Client: A methionine sits in the middle of this site, on a strand and close to two aromatic rings. The target is the KH-like domain of the GTPase Der from Flavobacterium johnsoniae, and the binder is an antibody Fv.

The target sequence: QRISTSKFNEYMLKVIEAYPPPAMKGKYVKIKYCMQLPTQTPQFVFFANLPQYVKEPYKRYLENKIRDNWDFAGVPIDIYIREK

The starting design: VH: QVQLVESGGGVVRPGRSLRLSCAASGFTFSKYDMNWVRQAPGKGLEWVAYISNDGSKKYYRDSVKGRFTISRDDSKNTLYLQMNSLRTEDTAVYYCARAPEFDPGDDHFKDVLDVWGLGTTVTVSS VL: DIVMTQSPLSLSVTPGEPASISCRSSQSVQNRNGLDFLDWYLQKPGHSPQLLIYLGWARASGVPDRFSGSGSGTEYTLKISRVEAEDVGVYYCMQSIKYPPTFGQGTKLEIK

Co-folded model of the target and the binder:
């Protein structure tokens, strides 16, 4: 199952806007683009200005929101945070 | 089980034509963008041409524009390269290559070549 | 056309030792969203090329984790943490941000 980049951004950017990553050391973390990689297993990348500040609890939140909207029951999901 | 097999290569004189075929199996061919890449003897890789999954977009390297035509027949799971007015510098092993499944929202991977064929050799000499 | 320049062009490595291959582009191959349109391929002797890395960092299916890619903009690096005999071949970087896609000239890796 592969989600189109436009549908993934439409949903996930709203999810992020509703509950943004926690600010770290007085700096705001912004995530402006995301997509599913073309792999056999579900792998997703989110592009952040400060990826080092996107910690495991927030990655879990993103994973939970992905599973809330798309059926990946029983399938591991990988989430990558990359700069830009 | 995903496989690409090229055919139609051979030895021809300059000015002649050849048609290369690439038979695809093990995946739904019509969902994938396709490319041709060549490699001259002892040289590196050189991109030649691209065709979108629905055939609506085609791109060529400048040195082959007007001489080569990329096409596809999805009912036969086959990619083609028609090579006219062949020159000695077209001598190479020709590979067909598949891009990842088309993303209707974005063309992020149209030239990422995740599956390559075995290659077919074209020799243009007098 | 975007020129891709690889360094070194030839590399001889003792098994178990690391290897590093650099690829420089004449223009940025990163788009405004942060996607790096830079891929790495390996052509083993007598074989077709195979995809190793795409997006500058993402490993293709079946590629061992001793292969890693890094870089951004105009400078990219492929690293092999511990070279094995099966890693012998010619490594190519390729950009796909602008037509025509272009390859580097290749880096031949040999075992010492």
């Amino acid at each position: 199952q592969r989600i189109s980049t436009s549908k993934f951004n439409e949903y996930m950017l709203k999810v992020i806007e509703a509950y943004p990553p926690p600010a770290m050391k007085g700096k705001y973390v912004k995530i402006k683009y995301c997509m599913q990689l073309p792999t056999q297993t579900p792998q997703f990348v989110f592009f952040a200005n400060l990826p080092q500040y996107v910690k495991e609890p927030y990655k879990r939140y993103l994973e939970n929101k992905i599973r809330d909207n798309w059926d990946f029951a029983g399938v591991p999901i990988d989430i990558y945070i990359r700069e830009k | 089980q995903v496989q690409l097999v090229e055919s139609g290569g051979g030895v021809v004189r300059p000015g002649r034509s050849l048609r290369l075929s690439c038979a695809a199996s093990g995946f739904t061919f019509s969902k994938y963008d396709m490319n041709w890449v060549r490699q001259a003897p002892g040289k590196g890789l050189e991109w030649v041409a691209y065709i979108s999954n629905d055939g609506s977009k085609k791109y060529y390297r400048d040195s082959v524009k007007g001489r080569f035509t990329i096409s596809r027949d999805d009912s036969k799971n086959t990619l083609y390269l028609q090579m006219n007015s062949l020159r000695t510098e077209d001598t190479a092993v020709y590979y067909c290559a598949r891009a990842p499944e088309f993303d209707p929202g974005d063309d992020h991977f149209k030239d990422v070549l995740d599956v390559w064929g075995l290659g077919t050799t074209v020799t243009v000499s007098s | 056309d975007i020129v891709m320049t690889q360094s070194p062009l030839s590399l001889s490595v003792t098994p178990g030792e690391p290897a590093s291959i650099s690829c420089r582009s004449s223009q940025s191959v990163q788009n405004r969203n942060g996607l790096d349109f830079l891929d790495w391929y390996l052509q083993k002797p007598g074989h077709s090329p195979q995809l190793l890395i795409y997006l500058g960092w993402a490993r293709a299916s079946g590629v061992p984790d001793r292969f890693s890619g890094s870089g951004s903009g105009t400078e990219y690096t492929l690293k092999i943490s511990r070279v094995e005999a099966e890693d012998v071949g010619v490594y190519y970087c390729m950009q796909s941000i602008k037509y025509p896609p272009t390859f580097g000239q290749g880096t031949k890796l040999e075992i010492k």

How do they meet?

Consultant: Every structure and every shift in binding here is a computed prediction, with no measurement to confirm it. Numbering runs sequentially along each chain, and I label antibody residues heavy-chain or light-chain, so all others are the target's.

That methionine is M35. Heavy-chain H108 and F109 and light-chain L35 surround it, and the histidine also hydrogen-bonds to Y33. The heavy-chain CDR-H3 loop runs past R2, S4 and T5. Light-chain Y54 rests on P38, while light-chain W57 covers V45, Y80 and R82.

Client: Does light-chain Y54D hurt binding?

Consultant: Yes, predicted binding suffers badly. This framework tyrosine lays its ring against the target's P38, and with aspartate there is no reliable model of the complex. Aromatic rings pair well with proline, so a short, charged side chain is probably a poor substitute. The starting sequence remains the working design.

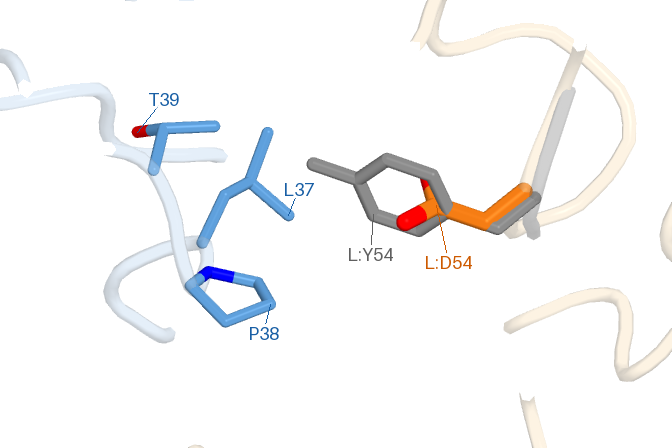
Light-chain Y54D is laid onto the earlier design's pose, with the old side chain gray, the new one orange and target L37, P38 and T39 blue. Here and below, any dashes link polar atoms that lie close in one sampled model; the text follows the consensus of the predictions, so the two can differ.

Client: If we make light-chain G34S, do we lose affinity?

Consultant: No, predicted affinity is about the same. This CDR-L1 glycine only grazes F47 and K84. Serine settles against K84, and heavy-chain D106 meets T5, but the added contact brings no clear benefit. We keep glycine.

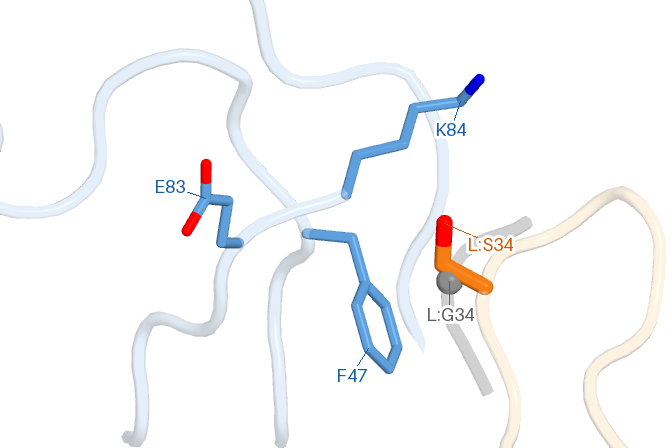
Light-chain G34S is shown with target F47, E83 and K84.

Client: What's the likely effect of light-chain L35V?

Consultant: A large predicted gain in binding. Both side chains reach from CDR-L1 to Y33, M35 and F47, but with valine, light-chain L55 also touches M35. The shorter side chain may fit this hydrophobic patch more neatly and let its neighbor approach. This variant becomes the working design.

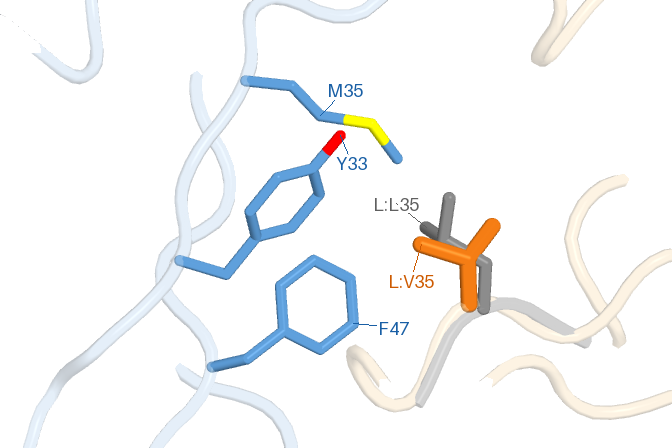
Light-chain L35V is shown with target Y33, M35 and F47.

Client: Does heavy-chain F102A hurt binding?

Consultant: No, it is predicted to help. The CDR-H3 phenylalanine has no lasting contact with the target, and alanine only brushes R2. Nearby, heavy-chain D103 gains hydrogen bonds to the side chain and backbone of T5, while heavy-chain D106 and H108 let go of that threonine. Removing the bulk may let the loop settle more comfortably. The alanine is carried forward.

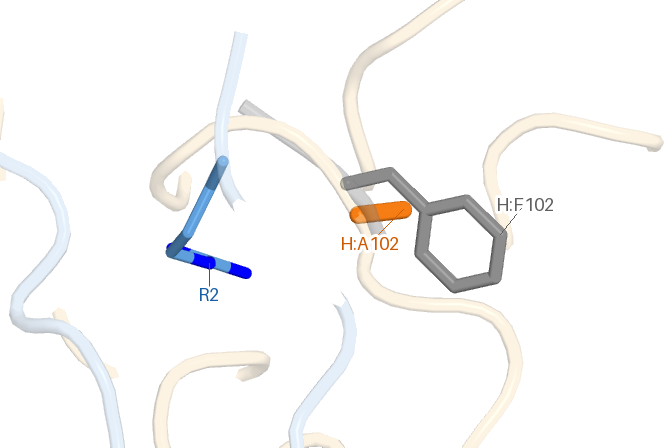
Heavy-chain F102A is shown with target R2.

Client: If we make light-chain L55W, do we lose affinity?

Consultant: Yes, expected affinity falls steeply. The CDR-L2 leucine lies against M35, whereas the tryptophan variant finds no convincing placement. There is probably too little room for its double ring. Leucine stays.

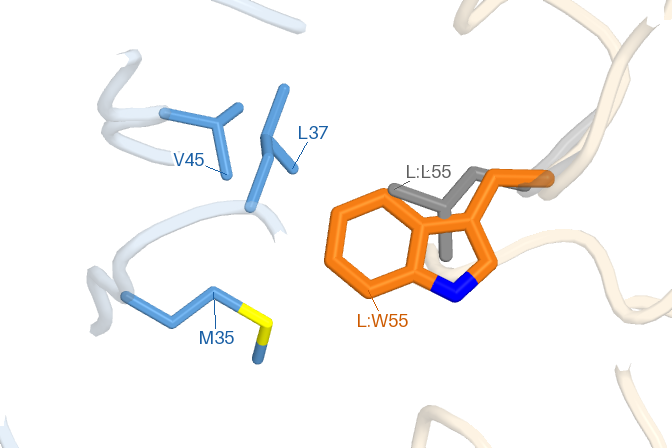
Light-chain L55W is shown with target M35, L37 and V45.

Client: What's the likely effect of heavy-chain E101P+D103N+H108D with light-chain V35L?

Consultant: A large loss in modelled binding. Heavy-chain P101 preserves the backbone hydrogen bond to R2, but heavy-chain N103 lacks the aspartate's bonds to T5, and heavy-chain D108 leaves Y33 for T5. Light-chain L55 loses M35, and light-chain W57 loses Y80. Undoing the favorable valine plausibly contributes, though the blame can't be divided. None of these changes is kept.

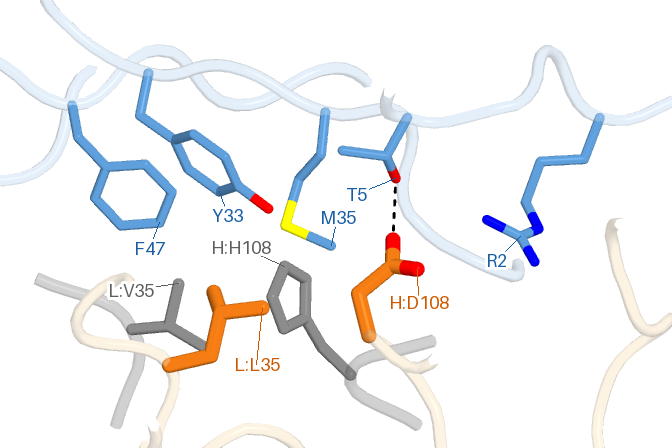
Heavy-chain H108D and light-chain V35L are shown with target R2, T5, Y33, M35 and F47.

Client: Does heavy-chain D103L hurt binding?

Consultant: No, computed binding is essentially unchanged. Leucine gives up the aspartate's contact with S4 and its hydrogen bonds to T5, and leans on R2 instead. Heavy-chain D106 and H108 return to T5, which suggests the loop has alternative ways to hold it. The working design retains aspartate.

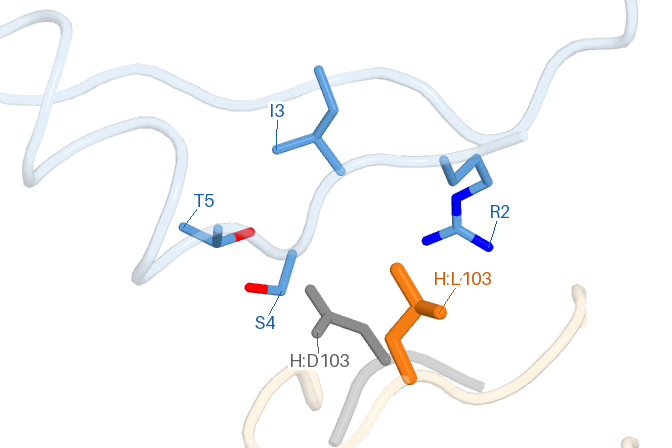
Heavy-chain D103L is shown with target R2, I3, S4 and T5.

Client: If we make heavy-chain A102I, do we lose affinity?

Consultant: Yes, predicted affinity falls. Like alanine, isoleucine hardly reaches R2, but hydrogen bonding to T5 passes from heavy-chain D103 to D106. The previous variant tolerates a similar handover, so that alone is an unlikely cause. Since phenylalanine also trails alanine, I infer that the loop prefers a small residue here. Alanine stays.

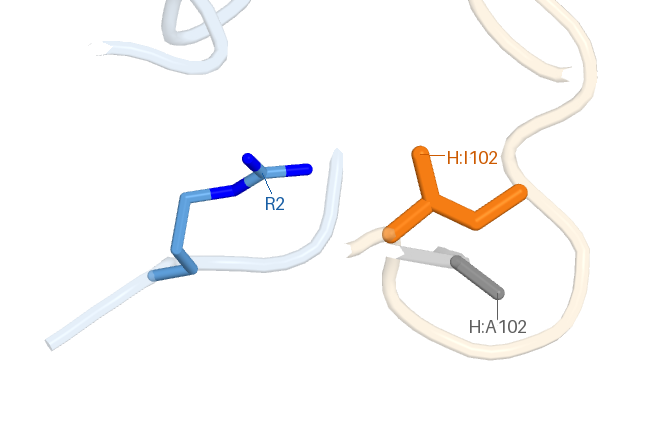
Heavy-chain A102I is shown with target R2.

Client: What's the likely effect of heavy-chain H108Y?

Consultant: A loss in binding is predicted. Tyrosine reproduces the histidine's hydrogen bond to Y33 and its packing against Y33 and M35, but light-chain L55 slips off M35. The larger ring may disturb the fit, although the contacts don't settle this. We keep histidine.

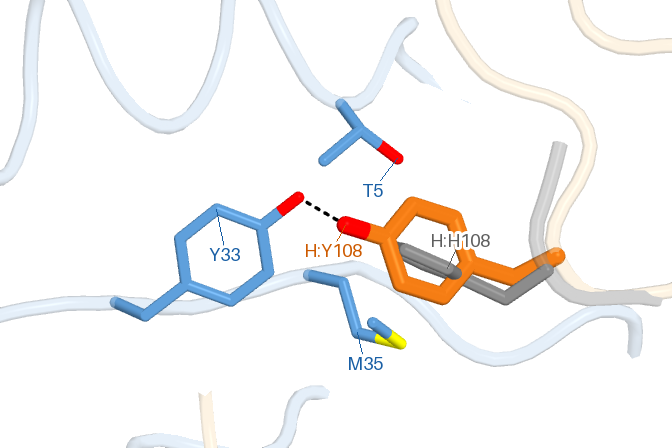
Heavy-chain H108Y is shown with target T5, Y33 and M35.

Client: Does light-chain R32E hurt binding?

Consultant: No, modelled binding hardly moves. Reversing this CDR-L1 charge could in principle attract the target's K84, but both side chains only skim it, probably too loosely for charge to matter. The change isn't adopted here.

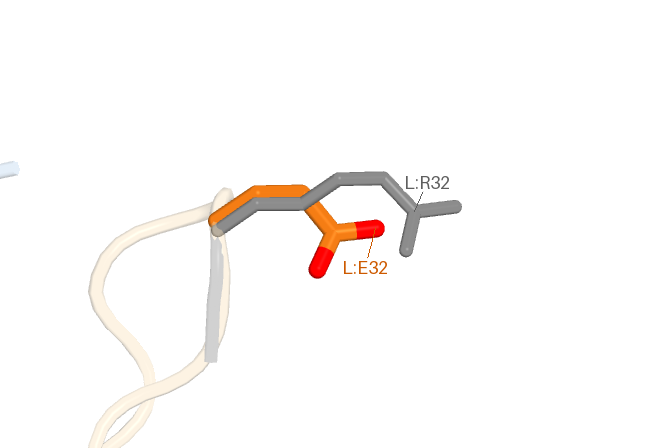
Light-chain R32E is shown with no target residue close enough to be drawn.

Client: If we make heavy-chain D107Y+H108Y with light-chain R32E+N33H, do we lose affinity?

Consultant: No, affinity is predicted to hold. Heavy-chain Y108 and light-chain H33 maintain the contacts with target Y33, light-chain E32 stays peripheral, and heavy-chain Y107 has no stable partner. Heavy-chain D103 loses its bonds to T5, and light-chain V35 loses M35. Since heavy-chain H108Y alone is unfavorable, something seems to offset it, but the contacts don't show what. The working design stands.

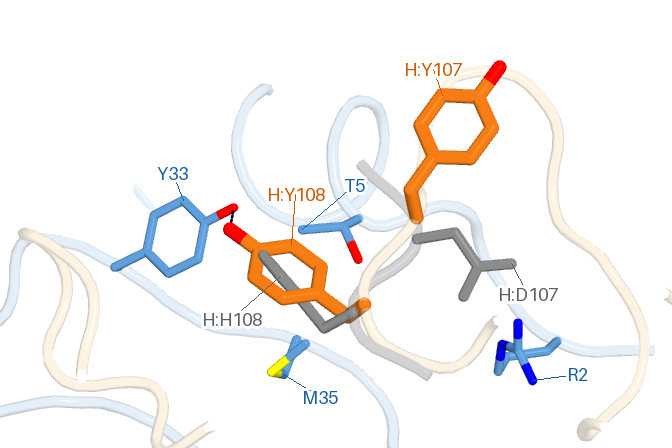
Heavy-chain D107Y+H108Y is shown with target R2, T5, Y33 and M35.

Client: What's the likely effect of light-chain G34D?

Consultant: A large predicted loss in binding. Glycine sits just within reach of F47, E83 and K84, while aspartate presses on K84 without forming a salt bridge. Serine is tolerated, so I suspect the charge, which may be unwelcome beside acidic E83 and nonpolar F47. Glycine remains.

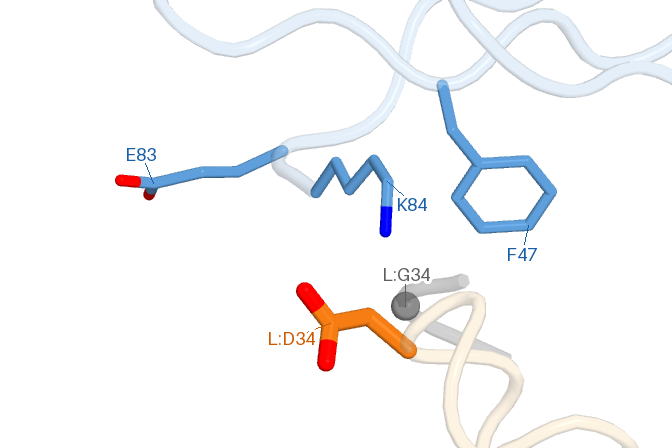
Light-chain G34D is shown with target F47, E83 and K84.

Client: Does heavy-chain D107T+H108F with light-chain Y54I+W57I hurt binding?

Consultant: Yes, computed binding is much weaker. Heavy-chain F108 cannot hydrogen-bond to Y33, and heavy-chain T107 makes no lasting contact. Light-chain I54 still meets P38, but light-chain I57 misses V45. Heavy-chain E101 and D103 also lose their hydrogen bonds to R2 and T5. New salt bridges, from heavy-chain D106 to R2 and light-chain D36 to R82, apparently can't compensate. No single change can be blamed, and all are set aside.

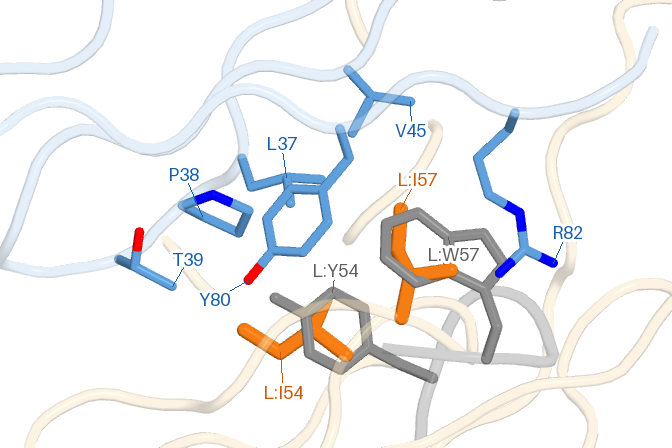
Light-chain Y54I+W57I is shown with target L37, P38, T39, V45, Y80 and R82.

Client: If we make heavy-chain D106Y with light-chain N33D+V35A+Y54W, do we lose affinity?

Consultant: Yes, predicted affinity drops sharply. The original residues face T5, Y33, M35, F47 and P38, but the variant's placement is too uncertain to read new contacts. Alanine might underfill the hydrophobic patch, or tryptophan might crowd P38. We keep the working design.

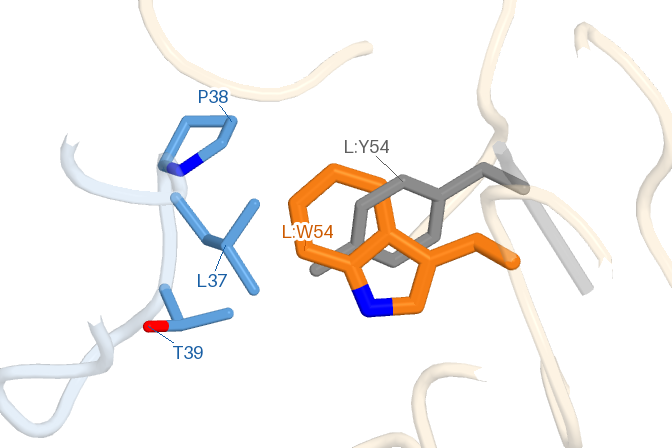
Light-chain Y54W is shown with target L37, P38 and T39.

Client: What's the likely effect of heavy-chain D106E with light-chain R32E+N33H+A58V?

Consultant: A gain in binding is expected. Where aspartate scarcely reaches, the longer heavy-chain E106 lies against T5 and Y33 and hydrogen-bonds to the latter. Light-chain V58, in CDR-L2, adds a nonpolar contact with L37 that alanine lacks. Light-chain E32 and H33 behave like their predecessors, while light-chain V35 loses Y33 and light-chain L55 loses M35. The added reach may explain the gain, though neither new contact is tested alone. All four changes enter the working design.

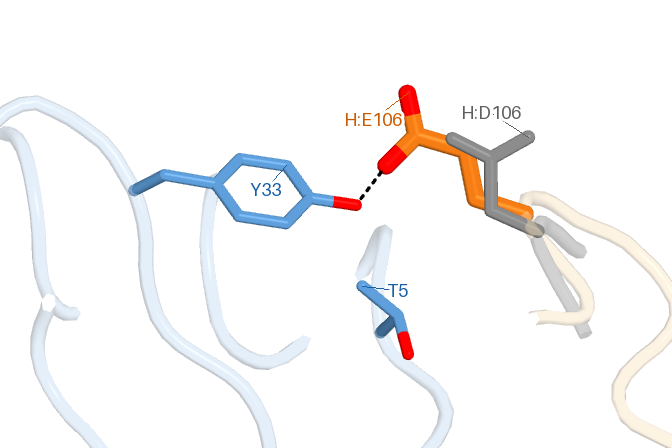
Heavy-chain D106E is shown with target T5 and Y33.

Client: Which design ranks highest overall?

Consultant: That one, with predicted binding far better than the start. It carries heavy-chain F102A+D106E and light-chain R32E+N33H+L35V+A58V, and its interface is modelled with confidence.

Its sequence: VH: QVQLVESGGGVVRPGRSLRLSCAASGFTFSKYDMNWVRQAPGKGLEWVAYISNDGSKKYYRDSVKGRFTISRDDSKNTLYLQMNSLRTEDTAVYYCARAPEADPGEDHFKDVLDVWGLGTTVTVSS VL: DIVMTQSPLSLSVTPGEPASISCRSSQSVQNEHGVDFLDWYLQKPGHSPQLLIYLGWVRASGVPDRFSGSGSGTEYTLKISRVEAEDVGVYYCMQSIKYPPTFGQGTKLEIK

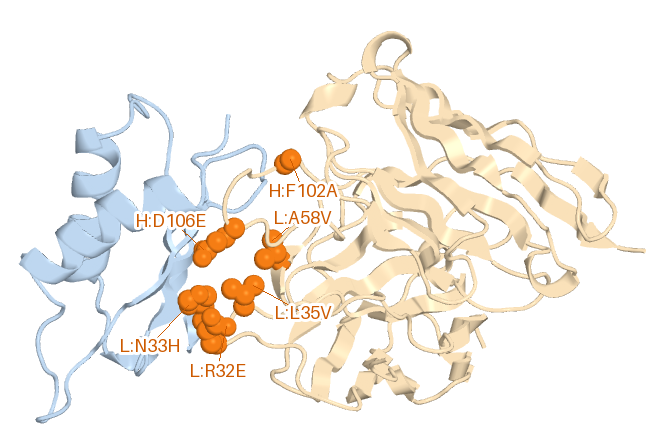
The whole final complex shows the target in pale blue and the binder in pale orange, with side chains that differ from the start as orange spheres.

Client: So what does this target want from a binder?

Consultant: The predictions favor close, uncrowded packing around M35, with compact valine at light-chain 35, phenylalanine at heavy-chain 109 and histidine at heavy-chain 108. In the best design, that histidine and heavy-chain E106 hydrogen-bond to Y33. Aromatic light-chain Y54 covers P38, light-chain W57 spans V45, Y80 and R82, and light-chain V58 meets L37. Along R2 to T5, the predictions prefer a small residue at heavy-chain 102, while heavy-chain 103 accepts aspartate or leucine.

They argue against aspartate at light-chain 34 or 54, tryptophan at light-chain 55, and tyrosine as a lone change at heavy-chain 108. Fit appears to matter more than side-chain size or extra salt bridges.